Our target is a bacterial ferrous iron transporter FeoA-like domain-containing protein.

Target sequence: MKEHRSIRQMAVGEKACIARISAEGELGRRIRDMGLVPGAEVEIVGRAPLNDPVALRLKGFTLSLRNNEADYLFVAKRNGDQA

Starting antibody Fv, numbered sequentially along each chain: VH: EVQLVQSGGGLVKPGGSLRLSCAASGITFSDSDMSWVRQAPGKGLEWVSVIKSDGKTGYADSVKGRFTISRDNSKNTLYLQMNSLRAEDTAVYYCARLYHDMILGSYFDYWGQGTLVTVSS VL: DIQMTQSPSSLSASVGDRVTITCRASQSIAQFLNWYQQKPGKAPKLLIYAANRLQSGVPSRFSGSGSETEFTLTISSLHPDDFATYYCQQGFFSSPITFGQGTKVEIK

Every structure and effect we discuss is computed rather than measured, and rests on how a model judges the predicted interface.

## Design 1: VH 33 and VL 32

At first look, VH Asp33Thr + VL Phe32Trp seems to hurt predicted binding. In CDR-H1, Asp33 forms a salt bridge with the target's Arg66, while threonine finds no steady partner. In CDR-L1, tryptophan keeps phenylalanine's packing against the target's Thr62, Leu63 and Ser64 and adds Ala55. The lost bridge is the natural suspect, but we cannot separate the changes, and we keep neither.

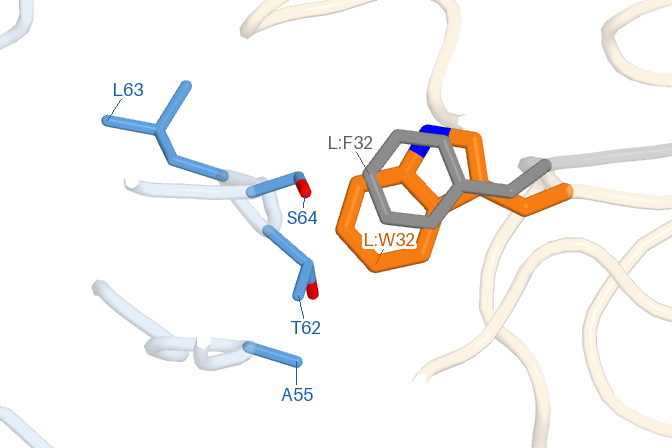
VL Phe32Trp beside the target's Ala55, Thr62, Leu63 and Ser64, with the old side chain gray, the new one orange and target residues blue. Throughout, dashed lines are the polar contacts of just the one model drawn; a bond that most other predictions lack is treated as absent in the text.

## Design 2: VH 101 and VL 92

For VH Asp101Ser + VL Phe92Ser, the computed verdict is a weaker binder. Asp101, in CDR-H3, pairs with Arg30 on a target helix; serine gives up that charge and only brushes the target's Ser64. Phe92, in CDR-L3, covers the target's Val45, Gly46 and Ala55, whereas serine just grazes Pro53, Ala55 and Ser64. Either loss could explain the result, and the starting design stands.

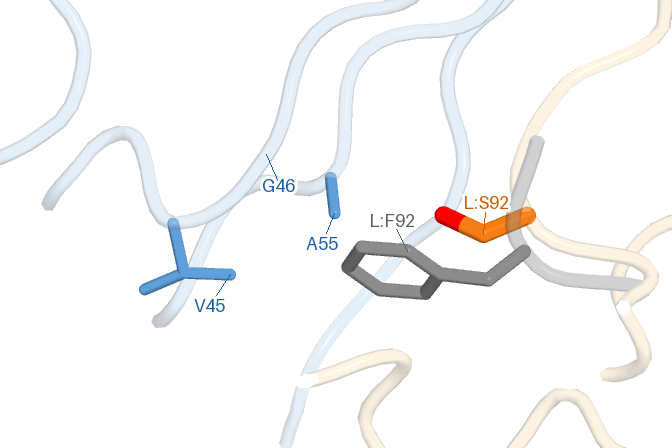
VL Phe92Ser with the target's Val45, Gly46 and Ala55.

## Design 3: VL 28 and VL 92

By the model's reckoning, VL Ser28Met + VL Phe92Trp binds about as well as the best design so far. Position 28, in CDR-L1, hardly reaches the target's Arg57 with either side chain. Tryptophan at 92 stays on the target's Val45 and Ala55 and trades Gly46 for Thr62. This strand surface appears to accept either aromatic ring, but with no gain we leave both changes behind.

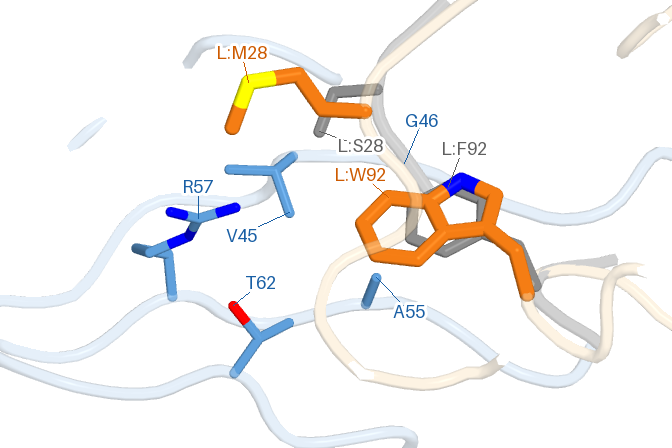
VL Ser28Met + VL Phe92Trp with the target's Val45, Gly46, Ala55, Arg57 and Thr62.

## Design 4: VH 100

Carrying VH His100Tyr, the antibody is predicted to bind less well. This CDR-H3 histidine rests against the target's Pro53, Ser64 and Arg66, hydrogen bonding to both the backbone and side chain of Ser64. Tyrosine keeps the backbone bond and adds others to the target's Arg66 backbone and Glu69, but loses Pro53 and the Ser64 side-chain bond. VH Lys52 also loses its hydrogen bond to the target's Asp52 backbone. Perhaps the longer ring unsettles its neighbours, so histidine stays.

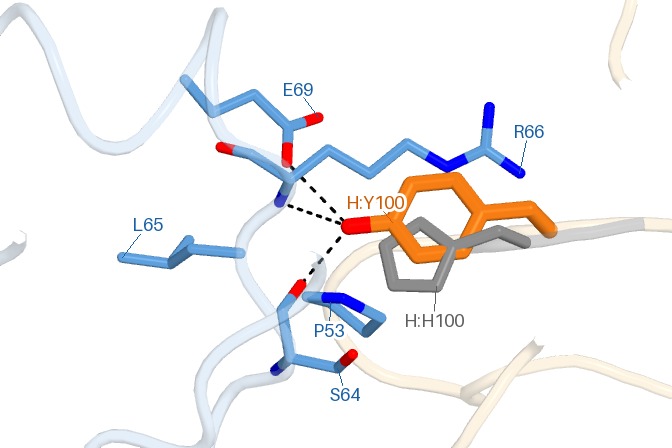
VH His100Tyr among the target's Pro53, Ser64, Leu65, Arg66 and Glu69.

## Design 5: VH 102 and VL 93

When we check VH Met102Leu + VL Phe93Tyr, predicted affinity is essentially flat. Methionine in CDR-H3 lies against the target's Leu65 and Glu69, and leucine against Arg30, Leu63 and Leu65. Both make the same backbone-to-backbone hydrogen bond with the target's Ser64. In CDR-L3, tyrosine retains the packing on the target's Arg47 and Ala48 and also meets Pro49. These conservative swaps seem tolerated together, though neither goes forward.

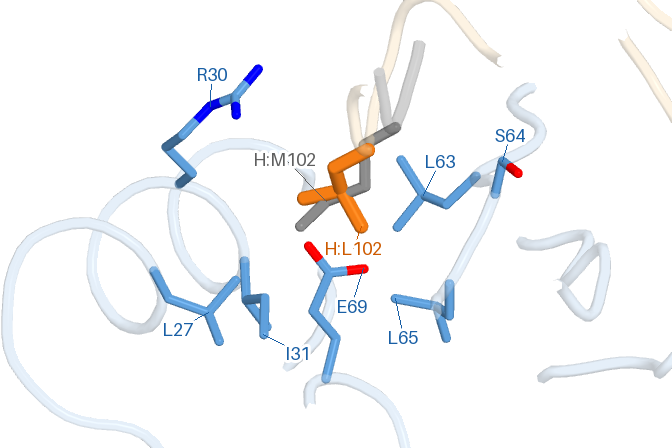
VH Met102Leu with the target's Leu27, Arg30, Ile31, Leu63, Ser64, Leu65 and Glu69.

## Design 6: VL 32

VL Phe32Leu is expected to leave the antibody binding less tightly. Phenylalanine spreads across the target's Thr62, Leu63 and Ser64, while leucine makes only glancing contact with Ser64. Both are hydrophobic, so I infer that covering this strand depends on the ring's reach and flat face. We keep phenylalanine.

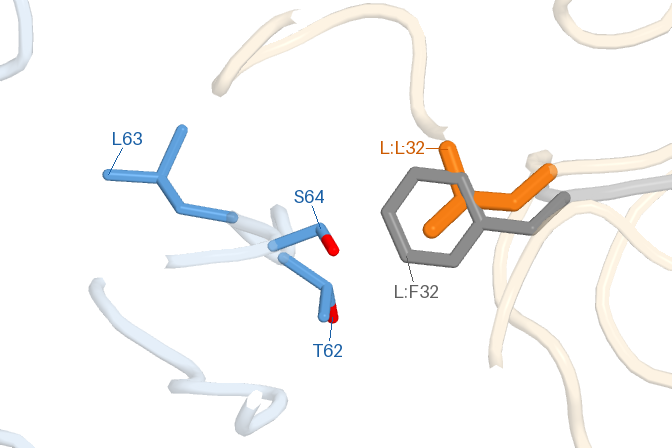
VL Phe32Leu against the target's Thr62, Leu63 and Ser64.

## Design 7: VL 95

VL Ser95Asp seems to help binding in the prediction. This CDR-L3 position sits against Leu50 in a target loop both before and after, and elsewhere VH His100 loses touch with the target's Pro53. No new salt bridge appears, and the contacts do not explain the gain. We carry Asp95 forward in the best design so far.

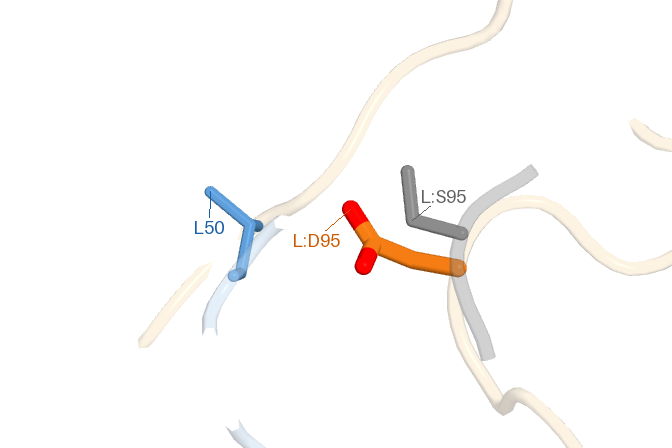
VL Ser95Asp next to the target's Leu50.

## Design 8: VH 103

The modelled verdict on VH Ile103Ala is an improved binder. Isoleucine in CDR-H3 leans on the target's helical Met34, whereas alanine only skims Arg30, Met34 and Leu63. However, VH Met102 now packs against Met34, while VL Phe93 slips off the target's Pro49. Removing isoleucine, which branches close to the backbone, may let CDR-H3 settle more comfortably. Ala103 joins Asp95.

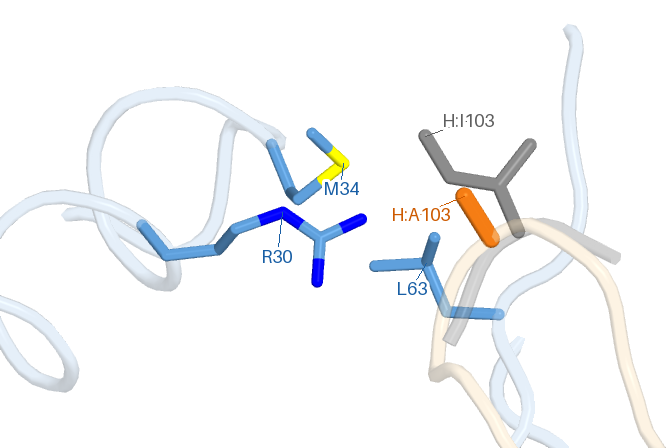
VH Ile103Ala with the target's Arg30, Met34 and Leu63.

## Design 9: VL 93

The model reckons VL Phe93Asp a weaker binder than the best design so far. The ring lies along the target's Gly46, Arg47 and Ala48, and aspartate holds only Ala48. You might expect an acid to pair with that arginine, but no salt bridge forms. This stretch seems to reward broad packing, and phenylalanine remains.

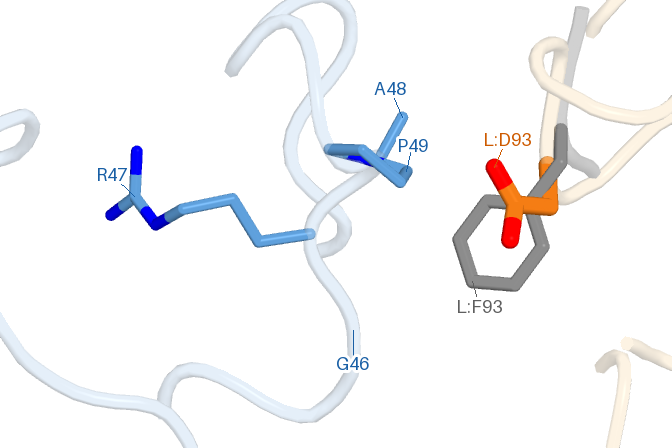
VL Phe93Asp beside the target's Gly46, Arg47, Ala48 and Pro49.

## Design 10: VL 28

With VL Ser28Asn, predicted binding is about unchanged. Serine here has no steady contact, and asparagine scarcely reaches the target's Arg57. As with methionine earlier, the side chain is probably too peripheral to matter much, so we stay with serine.

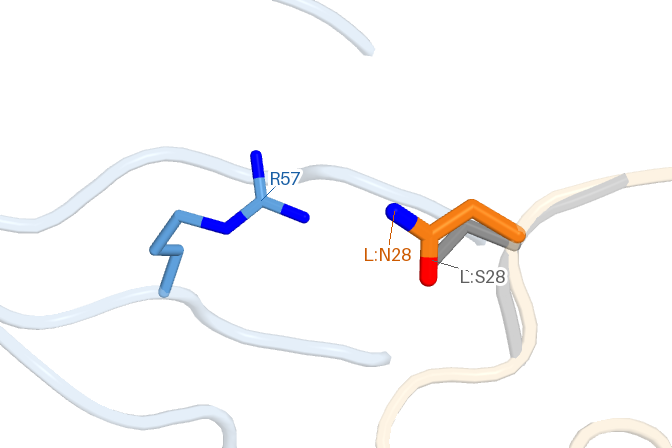
VL Ser28Asn near the target's Arg57.

## Design 11: VH 53 and VL 94

Checking VH Ser53Thr + VL Ser94Pro, we find predicted affinity goes up. In CDR-H2, serine and threonine alike only graze the target's Arg66. In CDR-L3, Ser94 by now just brushes the target's Asp52 and Pro53, whereas proline packs against Pro53. VL Phe93 and VL Asp95 both gain contact with the target's Pro49, although VH Lys52 loses its salt bridge to Asp52.

Proline restricts the backbone and may hold CDR-L3 in a shape that suits the target loop. Neither change is tested alone, so they share the credit and both go forward.

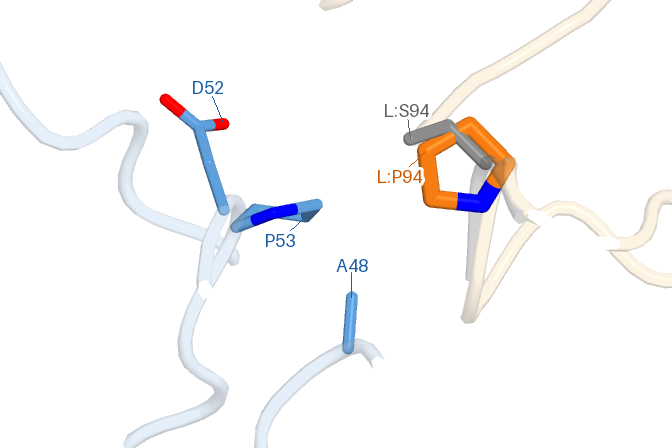
VL Ser94Pro with the target's Ala48, Asp52 and Pro53.

## Design 12: VL 30

VL Ala30Lys probably loosens binding, according to the model. This CDR-L1 alanine sits against the target's Thr62. Lysine keeps that contact and adds Val45, but brings positive charge close to the target's Arg57. The salt bridge from framework residue VL Glu68 to Arg57 disappears, and VL Phe32 and VL Phe92 lose the target's Leu63 and Gly46, respectively. Repulsion and crowding are both plausible causes, and we retain alanine.

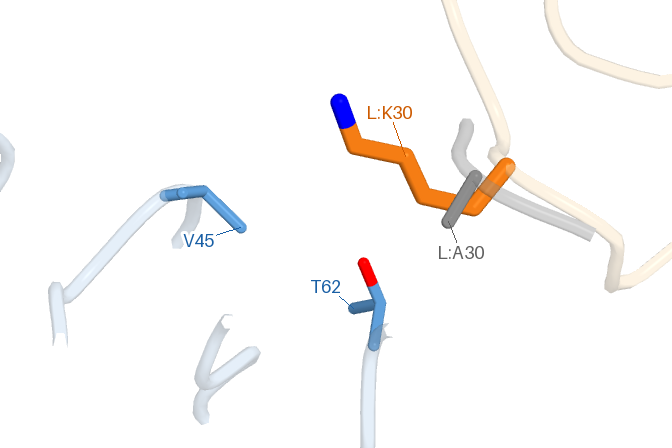
VL Ala30Lys with the target's Val45 and Thr62.

## Design 13: VH 103

VH Ala103Leu looks roughly neutral for predicted binding. Leucine restores packing on the target's Met34, which alanine touches only lightly. That refines our earlier lesson: smallness alone is unlikely to explain alanine's advantage over isoleucine. Side-chain shape may matter more, since leucine branches farther from the backbone. Alanine stays.

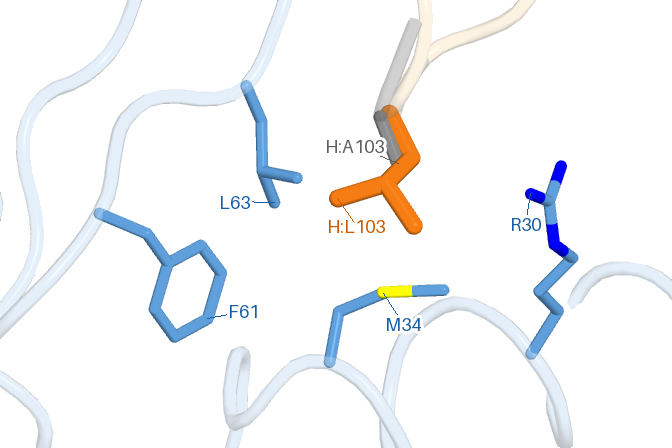
VH Ala103Leu among the target's Arg30, Met34, Phe61 and Leu63.

## Design 14: VH 33

For VH Asp33Tyr, the prediction is an impaired binder. Tyrosine lies against the target's Arg66 but cannot replace aspartate's salt bridge. VH His100 regains the target's Pro53, while VL Asp95 loses Pro49. With position 33 changed alone, we have better grounds for thinking that its negative charge matters, and we keep it.

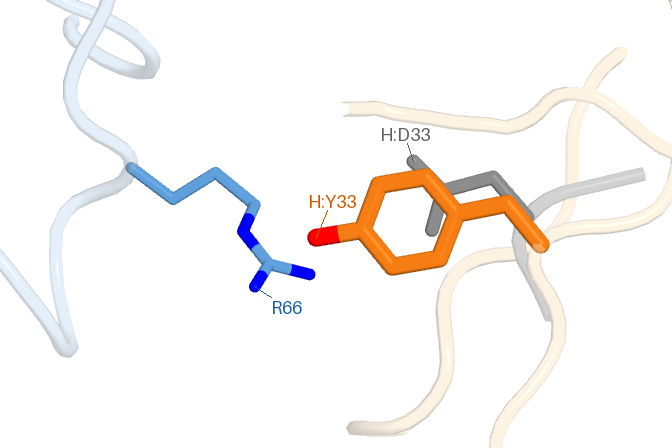
VH Asp33Tyr facing the target's Arg66.

## Design 15: VH 33 and VL 93

By the model's estimate, VH Asp33Tyr + VL Phe93Glu binds far more weakly than the best design so far. Tyrosine again trades the salt bridge for packing on the target's Arg66, this time also hydrogen bonding to its Asp52. Phe93 spans the target's Gly46 through Pro49, but glutamate keeps only Ala48. The drop exceeds that for tyrosine alone, suggesting that losing the ring adds its own cost. We take neither change.

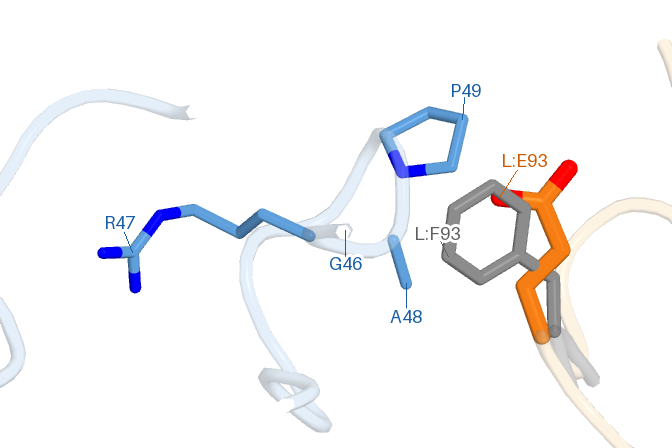
VL Phe93Glu with the target's Gly46, Arg47, Ala48 and Pro49.

## What the predictions favor

The best overall is design 11, carrying VH Ser53Thr + VH Ile103Ala + VL Ser94Pro + VL Ser95Asp. It is predicted to bind far better than the start, with a confidently modelled interface.

Final sequence: VH: EVQLVQSGGGLVKPGGSLRLSCAASGITFSDSDMSWVRQAPGKGLEWVSVIKTDGKTGYADSVKGRFTISRDNSKNTLYLQMNSLRAEDTAVYYCARLYHDMALGSYFDYWGQGTLVTVSS VL: DIQMTQSPSSLSASVGDRVTITCRASQSIAQFLNWYQQKPGKAPKLLIYAANRLQSGVPSRFSGSGSETEFTLTISSLHPDDFATYYCQQGFFPDPITFGQGTKVEIK

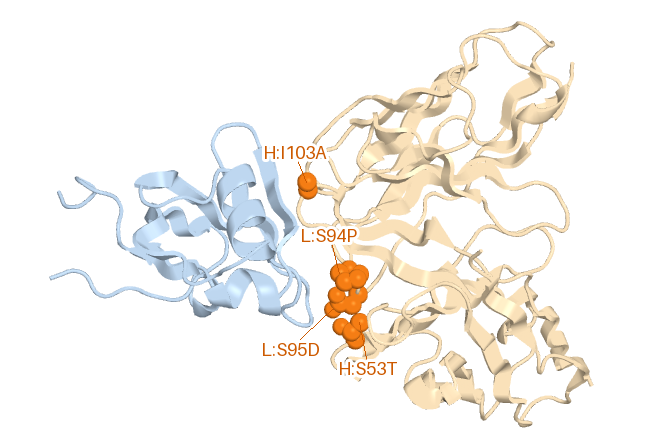
The final complex, with the target pale blue, the binder pale orange and side chains that differ from the start as orange spheres.

So what does this target want? The predictions favor acids facing its arginines: VH Asp33 at Arg66, VH Asp101 at Arg30 and VL Glu68 at Arg57. Of these, only Asp33 is tested alone. Along the target strand from Thr62 to Ser64, they favor a ring at VL 32 and histidine at VH 100, with backbone hydrogen bonds from VL Gln31 and VH 102. Methionine, or perhaps leucine, suits VH 102, and alanine or leucine suits VH 103.

Across the target's Val45 to Ala55, they favor aromatics at VL 92 and 93, followed by Pro94 and Asp95 against the loop. Proline's benefit is seen only together with VH Thr53, and VL 28 appears to matter little.

To preserve predicted binding, avoid lysine at VL 30, leucine at VL 32, acids at VL 93, tyrosine at VH 33 or 100, and a return to isoleucine at VH 103.